Edits to a minibinder against DnaA regulatory inactivator Hda

The target is DnaA regulatory inactivator Hda, from Pseudomonadota.

Target sequence: MKQLVLDIGVAAGPTMENFLVAGNRQAWQHIQGMLDAPAQPATPVYLWGEQGTGKSHLLRAAVQALGNAGARVGWMDAGVADPGAFDEAWDAVALDDVHRYDARQQAAAFNWFINAGNPASGAARLVLAAGRLPPADLPLREDLRSRLGWGHVFRLEALHEAQCRQVLQRQAAQRGIALSAEVLEYMRAHFARDLGSQMRLLERLDRFALRTQRLITLALLRAMLQDEPIAAETP

Starting binder sequence: SSPAAVVRELVRAFRLRNISPADVAEALDAGEANDGDYRGALAALLRKFGYDEEEVRVALEQLEGHDSELMLYYAREHLKQ

Folding the sequences together gives this model.
Amino acid sequence: MKQLVLDIGVAAGPTMENFLVAGNRQAWQHIQGMLDAPAQPATPVYLWGEQGTGKSHLLRAAVQALGNAGARVGWMDAGVADPGAFDEAWDAVALDDVHRYDARQQAAAFNWFINAGNPASGAARLVLAAGRLPPADLPLREDLRSRLGWGHVFRLEALHEAQCRQVLQRQAAQRGIALSAEVLEYMRAHFARDLGSQMRLLERLDRFALRTQRLITLALLRAMLQDEPIAAETP
Amino acid sequence: SSPAAVVRELVRAFRLRNISPADVAEALDAGEANDGDYRGALAALLRKFGYDEEEVRVALEQLEGHDSELMLYYAREHLKQ
């Protein structure tokens, strides 16, 4: 038998290519266009939407693409307790989960935003930000709220349940994970149905399966819940 | 599922339990010797390495609609990498 090597690839993390565009085509196309042709002064982009609409996926995908192209990106999210000042060596700035920032994070985010727009040398840097609320409704200091609303503002819409299942199955297949019908039904019936929640559950199952050297089955899912109770989702 | 996805699933199952290319080759030989029952050969291989019946069933479901011999052959070749 003559063999033919089938390229099976190994997918890792959020990419522009694995983001399910669906009703969010305008946001995706705008960001892809900025990544492909950064010839214009960088206008800030703010993505907002309900939890699980893919804000962090799209933001991280964009940062990954910038990094692959050799760009240096300053990153802040609500987990970065001491973000520091803007670095002139950065080509872009990413601000995730801005709706959750404390006073220190807000001060740093404003500093990064202002200096990215007016760096000491070179062209304005790209600012990408994401949050749960439209700019006017953000629980942030007024000057930061105003800046986040200045550029392009895109609302991300949730996928329909069938689309979420389709994305979940594609992501599992990329990892070599077989999601049986009973596991999918259990996940649908007992957990939050948005894509982000379903993807976090998949990631937990994946880590647990690898750690225990088991395939993902309903029995494994139940065992995981007994050993690693679901932590409350942060609002 | 695509053939690539099926092969990824098999490779994952084999690597989790350190199933070698030689072990897969024995399963391929067993499938041929048993009238082309490559699904049964895969099940026997997985059980040999300690997978339970639910895990075996999940793995076999992935082969539906695919050439089981070919999927096992590609998985073996990827294990050599």

All structures and effects on binding described here are computed, and none has been measured.

The first variant is R12K+Y74A, and predicted affinity falls sharply from that of the starting design, which remains the parent sequence. In the parent, binder Arg12 in helix 1 hydrogen-bonds to the backbone of target Arg175, lies against Gly176 and Ile177, and forms a salt bridge with Asp206. Binder Tyr74 in helix 5 rests on target Leu6. The variant cannot be placed reliably. Lysine may lack the hydrogen-bonding geometry of arginine, but the lost tyrosine ring could also matter.

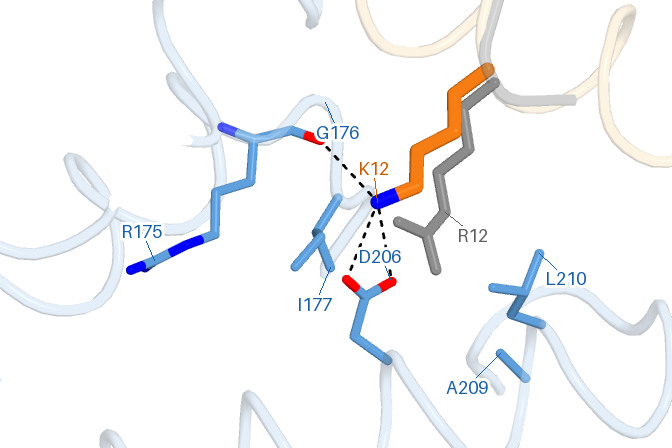
R12K beside target Arg175, Gly176, Ile177 and Asp206, with the old side chain gray, the new one orange and target residues blue. Here and below, any dashes link polar atoms that lie close in one sampled model; the text goes by what most predictions agree on, which may be fewer bonds.

With R8L+L16V, both in helix 1, predicted affinity is much lower. The parent's Arg8 hydrogen-bonds to the target backbone at Ile8 and Ala173, while its Leu16 sits against target Leu210 and Gln213. No dependable complex emerges for the variant. Leucine cannot make arginine's side-chain hydrogen bonds, and valine has less reach than leucine, but the effects are not separated here.

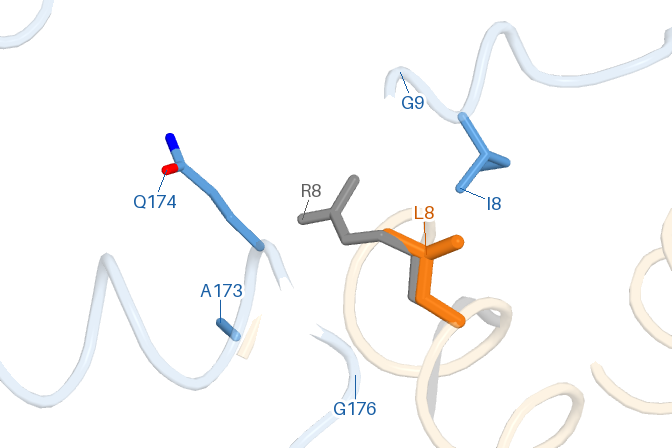
R8L with target Ile8, Ala173 and Gln174.

E9Y+E55M is computed to be strongly unfavorable. Binder Glu9 in helix 1 originally lies along target Gly176, Ile177 and Ala178, and binder Glu55 in helix 4 hydrogen-bonds to the backbone of target Leu215. The variant's binding mode is uncertain. Methionine is a poor substitute for a carboxylate as a hydrogen-bond acceptor, which is one possible cause.

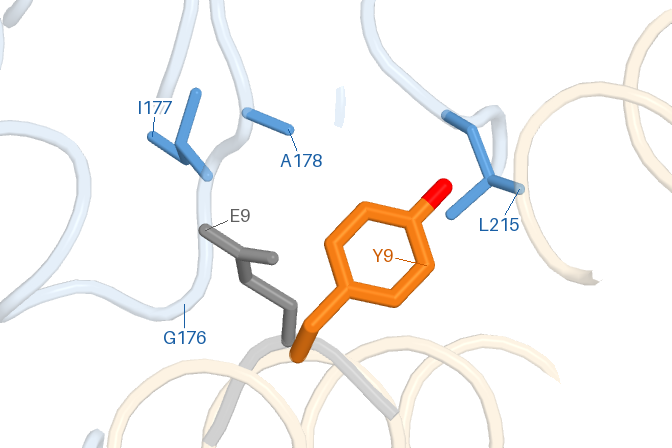
E9Y near target Gly176, Ile177, Ala178 and Leu215.

For Y51F+H78R, predicted affinity falls. Binder loop position 51 contacts target Leu215 with either ring. In helix 5, His78 hydrogen-bonds to the backbone of target Leu6 and leans on Ile8, whereas Arg78 only grazes target Asp7. Binder Ala4 and Val7 also leave target Ile8, and binder Arg8 loses its hydrogen bond there. A long, charged side chain may suit this nonpolar stretch less well than a ring.

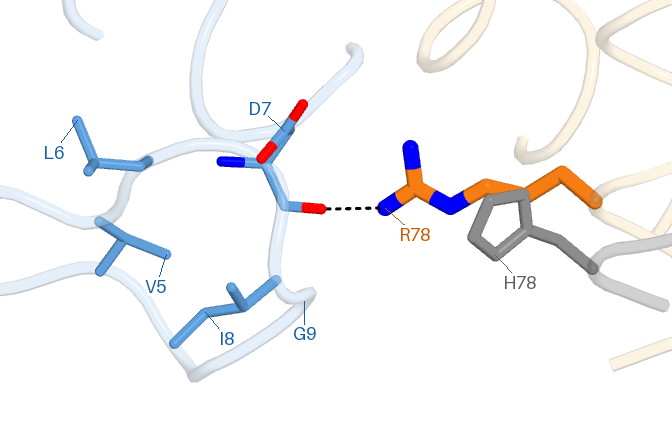
H78R alongside target Leu6, Asp7 and Ile8.

V7W+Y73L gives a far lower predicted affinity. In the parent, Val7 in helix 1 contacts target Ile8, and Tyr73 in helix 5 contacts target Gln3. The variant has no trustworthy placement. Tryptophan may be too bulky for the valine's space, or leucine may replace the tyrosine ring poorly.

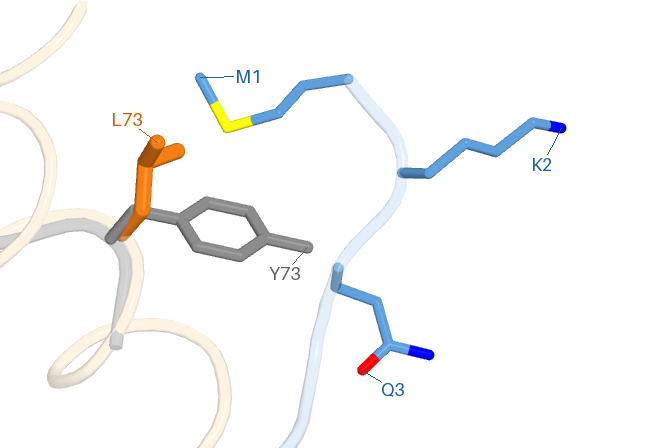
Y73L near target Met1, Lys2 and Gln3, with the variant overlaid on the parent's pose.

R17K+H78F leaves predicted affinity about the same, and the parent sequence is kept. Lys17 in helix 1 preserves the arginine's hydrogen bond to the backbone of target Gln213, though it lies near the like charge of target Arg214. Phe78 gives up the histidine's hydrogen bond but contacts target Leu4 and Ile8. Binder Asp52 and Glu55 gain salt bridges to target Arg214, while binder Ala4, Arg8 and Leu16 lose contacts. The gains and losses may cancel.

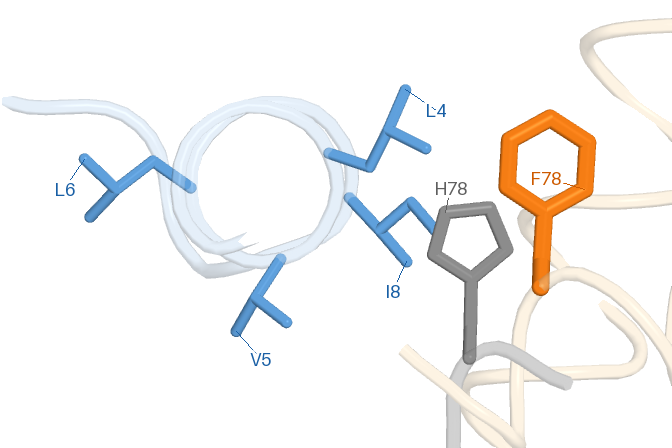
H78F among target Leu4, Leu6 and Ile8.

With A25K+L70E, predicted affinity rises, and this variant becomes the parent sequence. Position 25 in helix 2 has no persistent target contact before or after. Leu70 in helix 5 has none either, and Glu70 merely brushes target Met1. Binder Glu54 gains a hydrogen bond to the backbone of target Ala219, while binder Leu16 and His78 lose theirs to target Gln213 and Leu6. These contacts do not explain the gain.

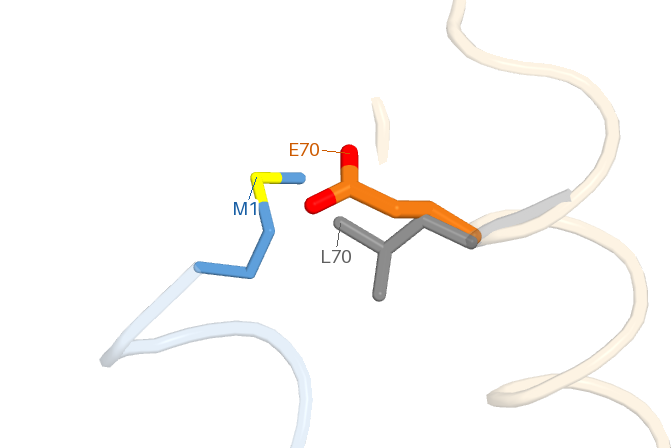
L70E and target Met1.

A4F+Y74I is computed to be very unfavorable against the new parent sequence. Binder Ala4 in helix 1 lightly touches target Leu4 and Ile8, and binder Tyr74 now lies against target Leu4. Neither replacement keeps a stable contact. Binder Arg8 loses its hydrogen bond to target Ala173, although binder Leu16 recovers its own. Both new side chains are hydrophobic, so their shapes may be the difficulty.

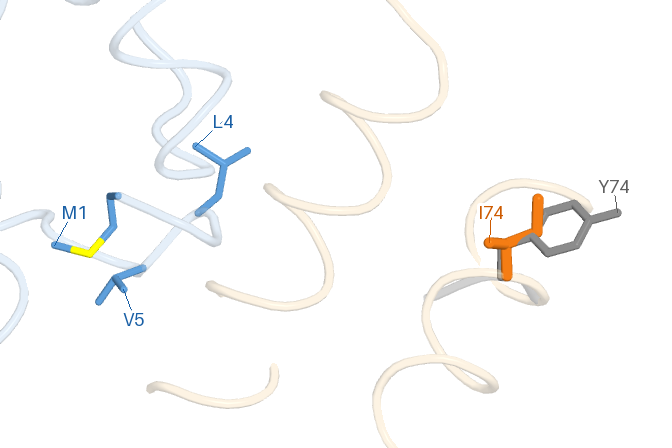
Y74I with target Met1, Leu4 and Val5.

For E9F+A41S, predicted affinity is higher, and both edits join A25K+L70E in the parent sequence. Like the glutamate, Phe9 contacts target Gly176 and Ala178, but it exchanges Ile177 for Leu215. Position 41 in helix 3 makes no lasting contact either way. The hydrogen bonds of binder Leu16 and His78 return, while the one to target Ala219 goes. A ring plausibly suits this nonpolar patch better than a carboxylate, though E9F is not isolated. If so, the earlier fall with E9Y may reflect its hydroxyl or the accompanying E55M.

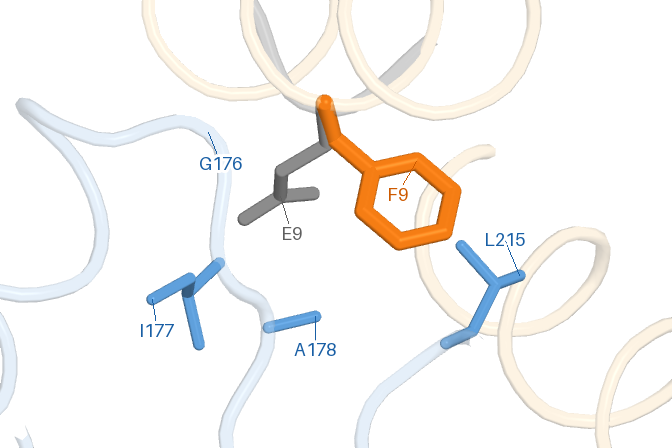
E9F against target Gly176, Ala178 and Leu215.

F9L+L16P lowers predicted affinity. Of the phenylalanine's target partners, Leu9 keeps only Ala178. Pro16 still meets target Gln213 but loses Leu210, Arg214 and the backbone hydrogen bond, and binder Arg17 no longer packs against Gln213. Both smaller side chains seem to cover less of the target, and proline may also distort helix 1.

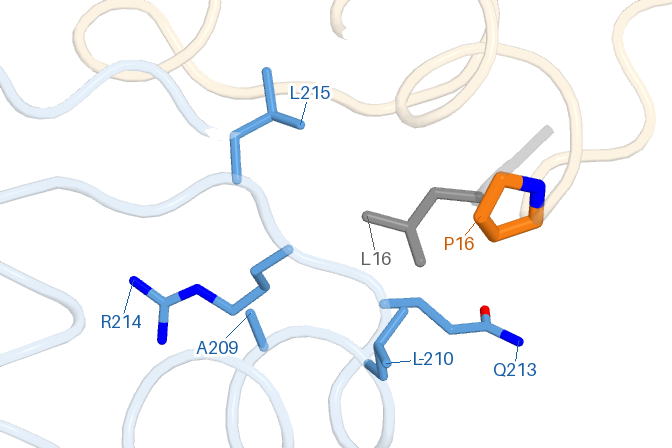
L16P facing target Leu210, Gln213 and Arg214.

With R12F+A13Y, predicted affinity falls steeply, and no reliable complex is modelled. Phenylalanine cannot reproduce the bonds from binder Arg12 to target Asp206 and the Arg175 backbone. Next door in helix 1, Ala13 only skims target Leu215, and a tyrosine there may crowd the interface.

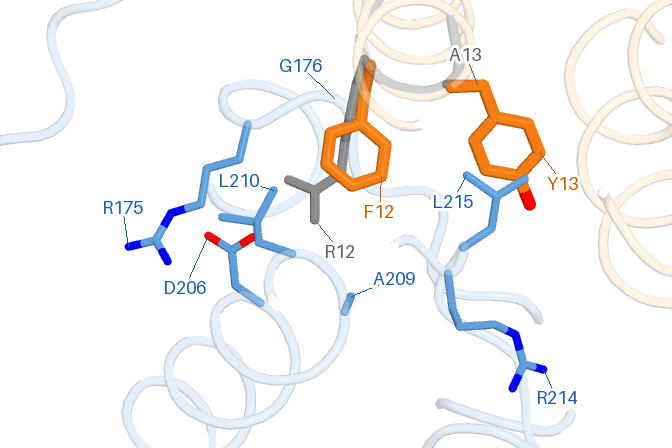
R12F+A13Y near target Arg175, Asp206 and Leu215, with the variant superposed on the parent's pose.

Predicted affinity for L16E+Y74M is much lower. Glu16 retains the leucine's contacts with target Leu210 and Gln213, including the backbone hydrogen bond, but not with Arg214. Met74 rests on target Leu6 as the tyrosine does, while binder Val7 loses that residue. Such modest changes hardly explain the size of the fall, although placing a charge against target Leu210 could carry a desolvation cost.

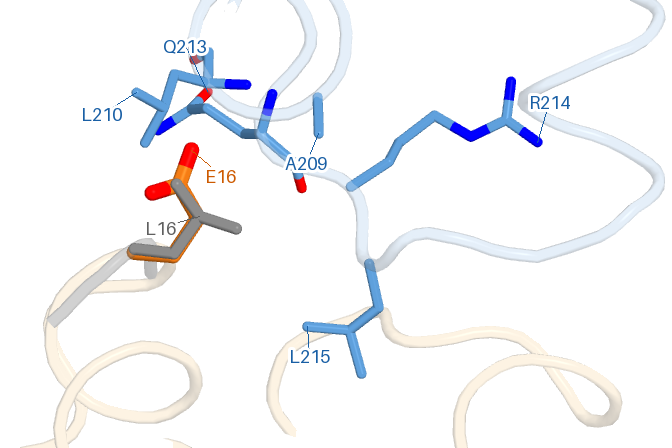
L16E beside target Leu210, Gln213 and Arg214.

R12I+E55D is computed to be highly unfavorable, with no well-defined binding mode. Isoleucine removes the charge and hydrogen-bond donors of binder Arg12. In this parent, Glu55 both forms a salt bridge with target Arg214 and bonds to the Leu215 backbone, and aspartate may be too short to do the same. Either edit could be responsible.

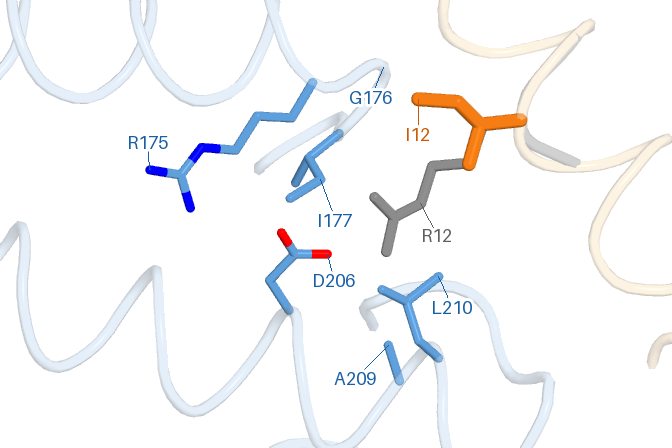
R12I near target Arg175, Ile177 and Asp206, with the variant placed on the parent's pose.

With R8L+E70K, predicted affinity is essentially unchanged, so the parent sequence stays. The binder shifts, and Leu8 contacts target Leu4 and Gln174 without the arginine's hydrogen bonds. Glu70 just reaches target Lys2, whereas Lys70 has no regular partner. Binder Val7 parts from target Leu6 and Ile8, and binder Tyr74 from Leu6. Arg8 thus appears replaceable, which casts suspicion on L16V in the earlier pairing, although the parent differs.

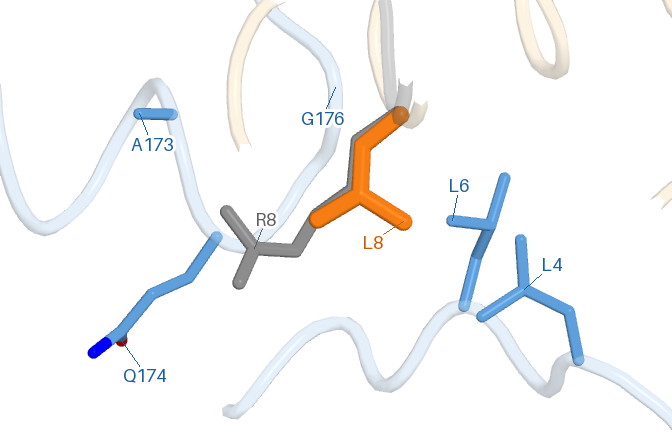
R8L with target Leu4, Ala173 and Gln174, with the parent binder overlaid on the new pose.

A4F+E55F brings a large fall in predicted affinity. The binder adopts a different pose. Whereas Ala4 sits at the edge of target Leu6 and Ile8, Phe4 meets target Pro38, Ala39, Leu66, Ala71 and Asp91. Phe55 holds none of the glutamate's contacts with target Arg214 and Leu215. The new packing apparently does not compensate for leaving the original arrangement.

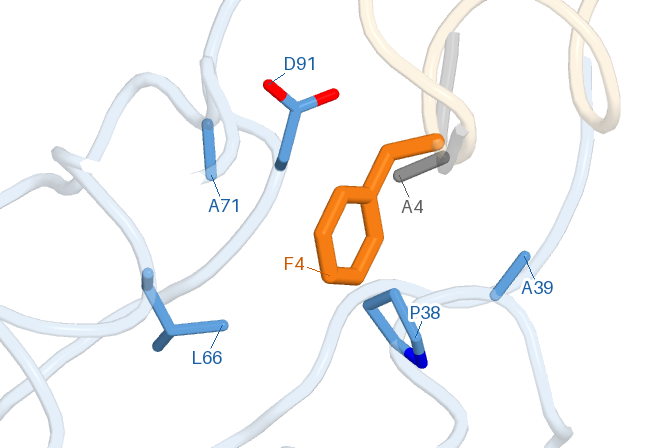
A4F among target Pro38, Ala39, Leu66, Ala71 and Asp91, with the parent binder superposed on the new pose.

For F9T+E54F, predicted affinity is far lower. Thr9 hydrogen-bonds to the backbone of target Gly176 but loses the ring's packing there and on Ala178 and Leu215. In helix 4, Glu54 contacts target Thr217 and bonds to the Leu218 backbone, while Phe54 only grazes Thr217. A small polar residue may be a poor trade for the ring at position 9, though Phe54 could contribute.

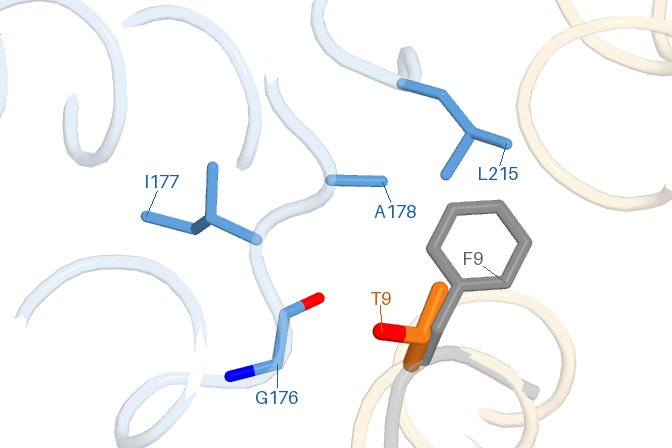
F9T next to target Gly176, Ala178 and Leu215.

L16D+E55F is computed to be severely unfavorable, and the binder's placement becomes uncertain. Aspartate puts a short, charged side chain where Leu16 meets target Leu210, and phenylalanine cannot make the polar bonds of binder Glu55. Both changes plausibly weaken the predicted hold around target Gln213 to Leu215.

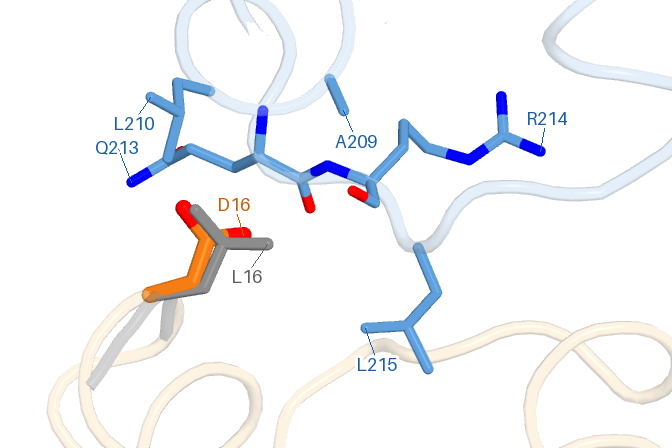
L16D near target Leu210, Gln213 and Arg214, with the variant overlaid on the parent's pose.

A4V+E54N makes little difference to predicted affinity and is not carried forward. Val4 loses the alanine's marginal contacts. Asn54 only brushes target Thr217, giving up the hydrogen bond to Leu218 but also removing a negative charge near target Glu182, which may compensate. Binder Arg8, Leu16 and Tyr74 lose contacts with target Ala173, Arg214 and Leu6, respectively. This tolerance suggests that the lost Glu54 bond alone does not explain F9T+E54F.

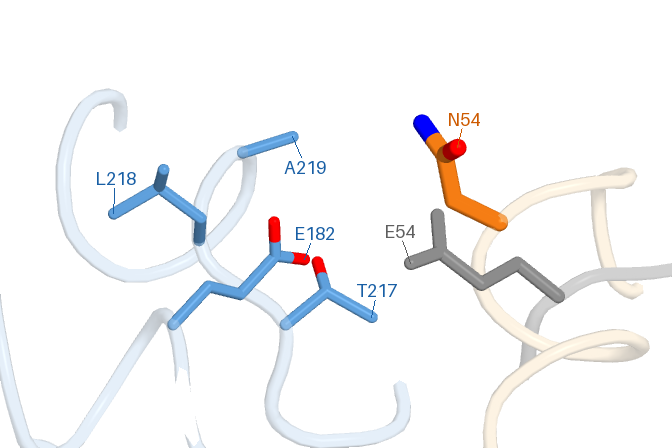
E54N with target Glu182, Thr217 and Leu218.

The best design overall carries E9F+A25K+A41S+L70E. Its predicted affinity is much higher than that of the starting design, and its interface is modelled with confidence.

Final binder sequence: SSPAAVVRFLVRAFRLRNISPADVKEALDAGEANDGDYRGSLAALLRKFGYDEEEVRVALEQLEGHDSEEMLYYAREHLKQ

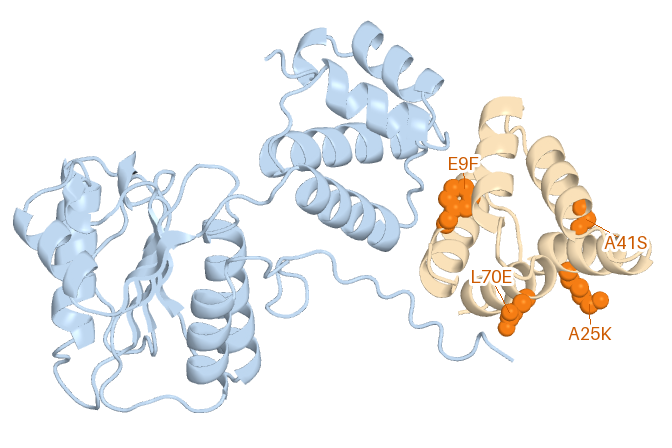
The final complex, with the target pale blue, the binder pale orange and side chains that differ from the start as orange spheres.

The predictions favor a binder that sets helices 1 and 4 against target residues 175 to 178 and 206 to 218. Because the edits come in pairs, the preferences at single positions are inferences. In helix 1, they point to phenylalanine at position 9 to cover target Gly176, Ala178 and Leu215, arginine at 12 to link target Asp206 with the Arg175 backbone, and leucine at 16 against target Leu210 and Gln213. In helix 4, glutamate at 55 has the charge and reach to engage target Arg214 and the Leu215 backbone.

Binder Val7, Arg8, Tyr74 and His78 gather around target Leu6 and Ile8, where the predictions allow some freedom, including leucine at 8 and phenylalanine at 78. Elsewhere, lysine at 17 and asparagine at 54 appear tolerated, and Lys25 with Glu70 is favored for reasons the contacts leave unclear. The predictions argue against replacing binder Arg12, Leu16 or Glu55, even conservatively, and against shrinking Phe9. Variants with bulky aromatics at 4 or 7, arginine at 78, or a nonaromatic residue at 74 are also computed to be unfavorable.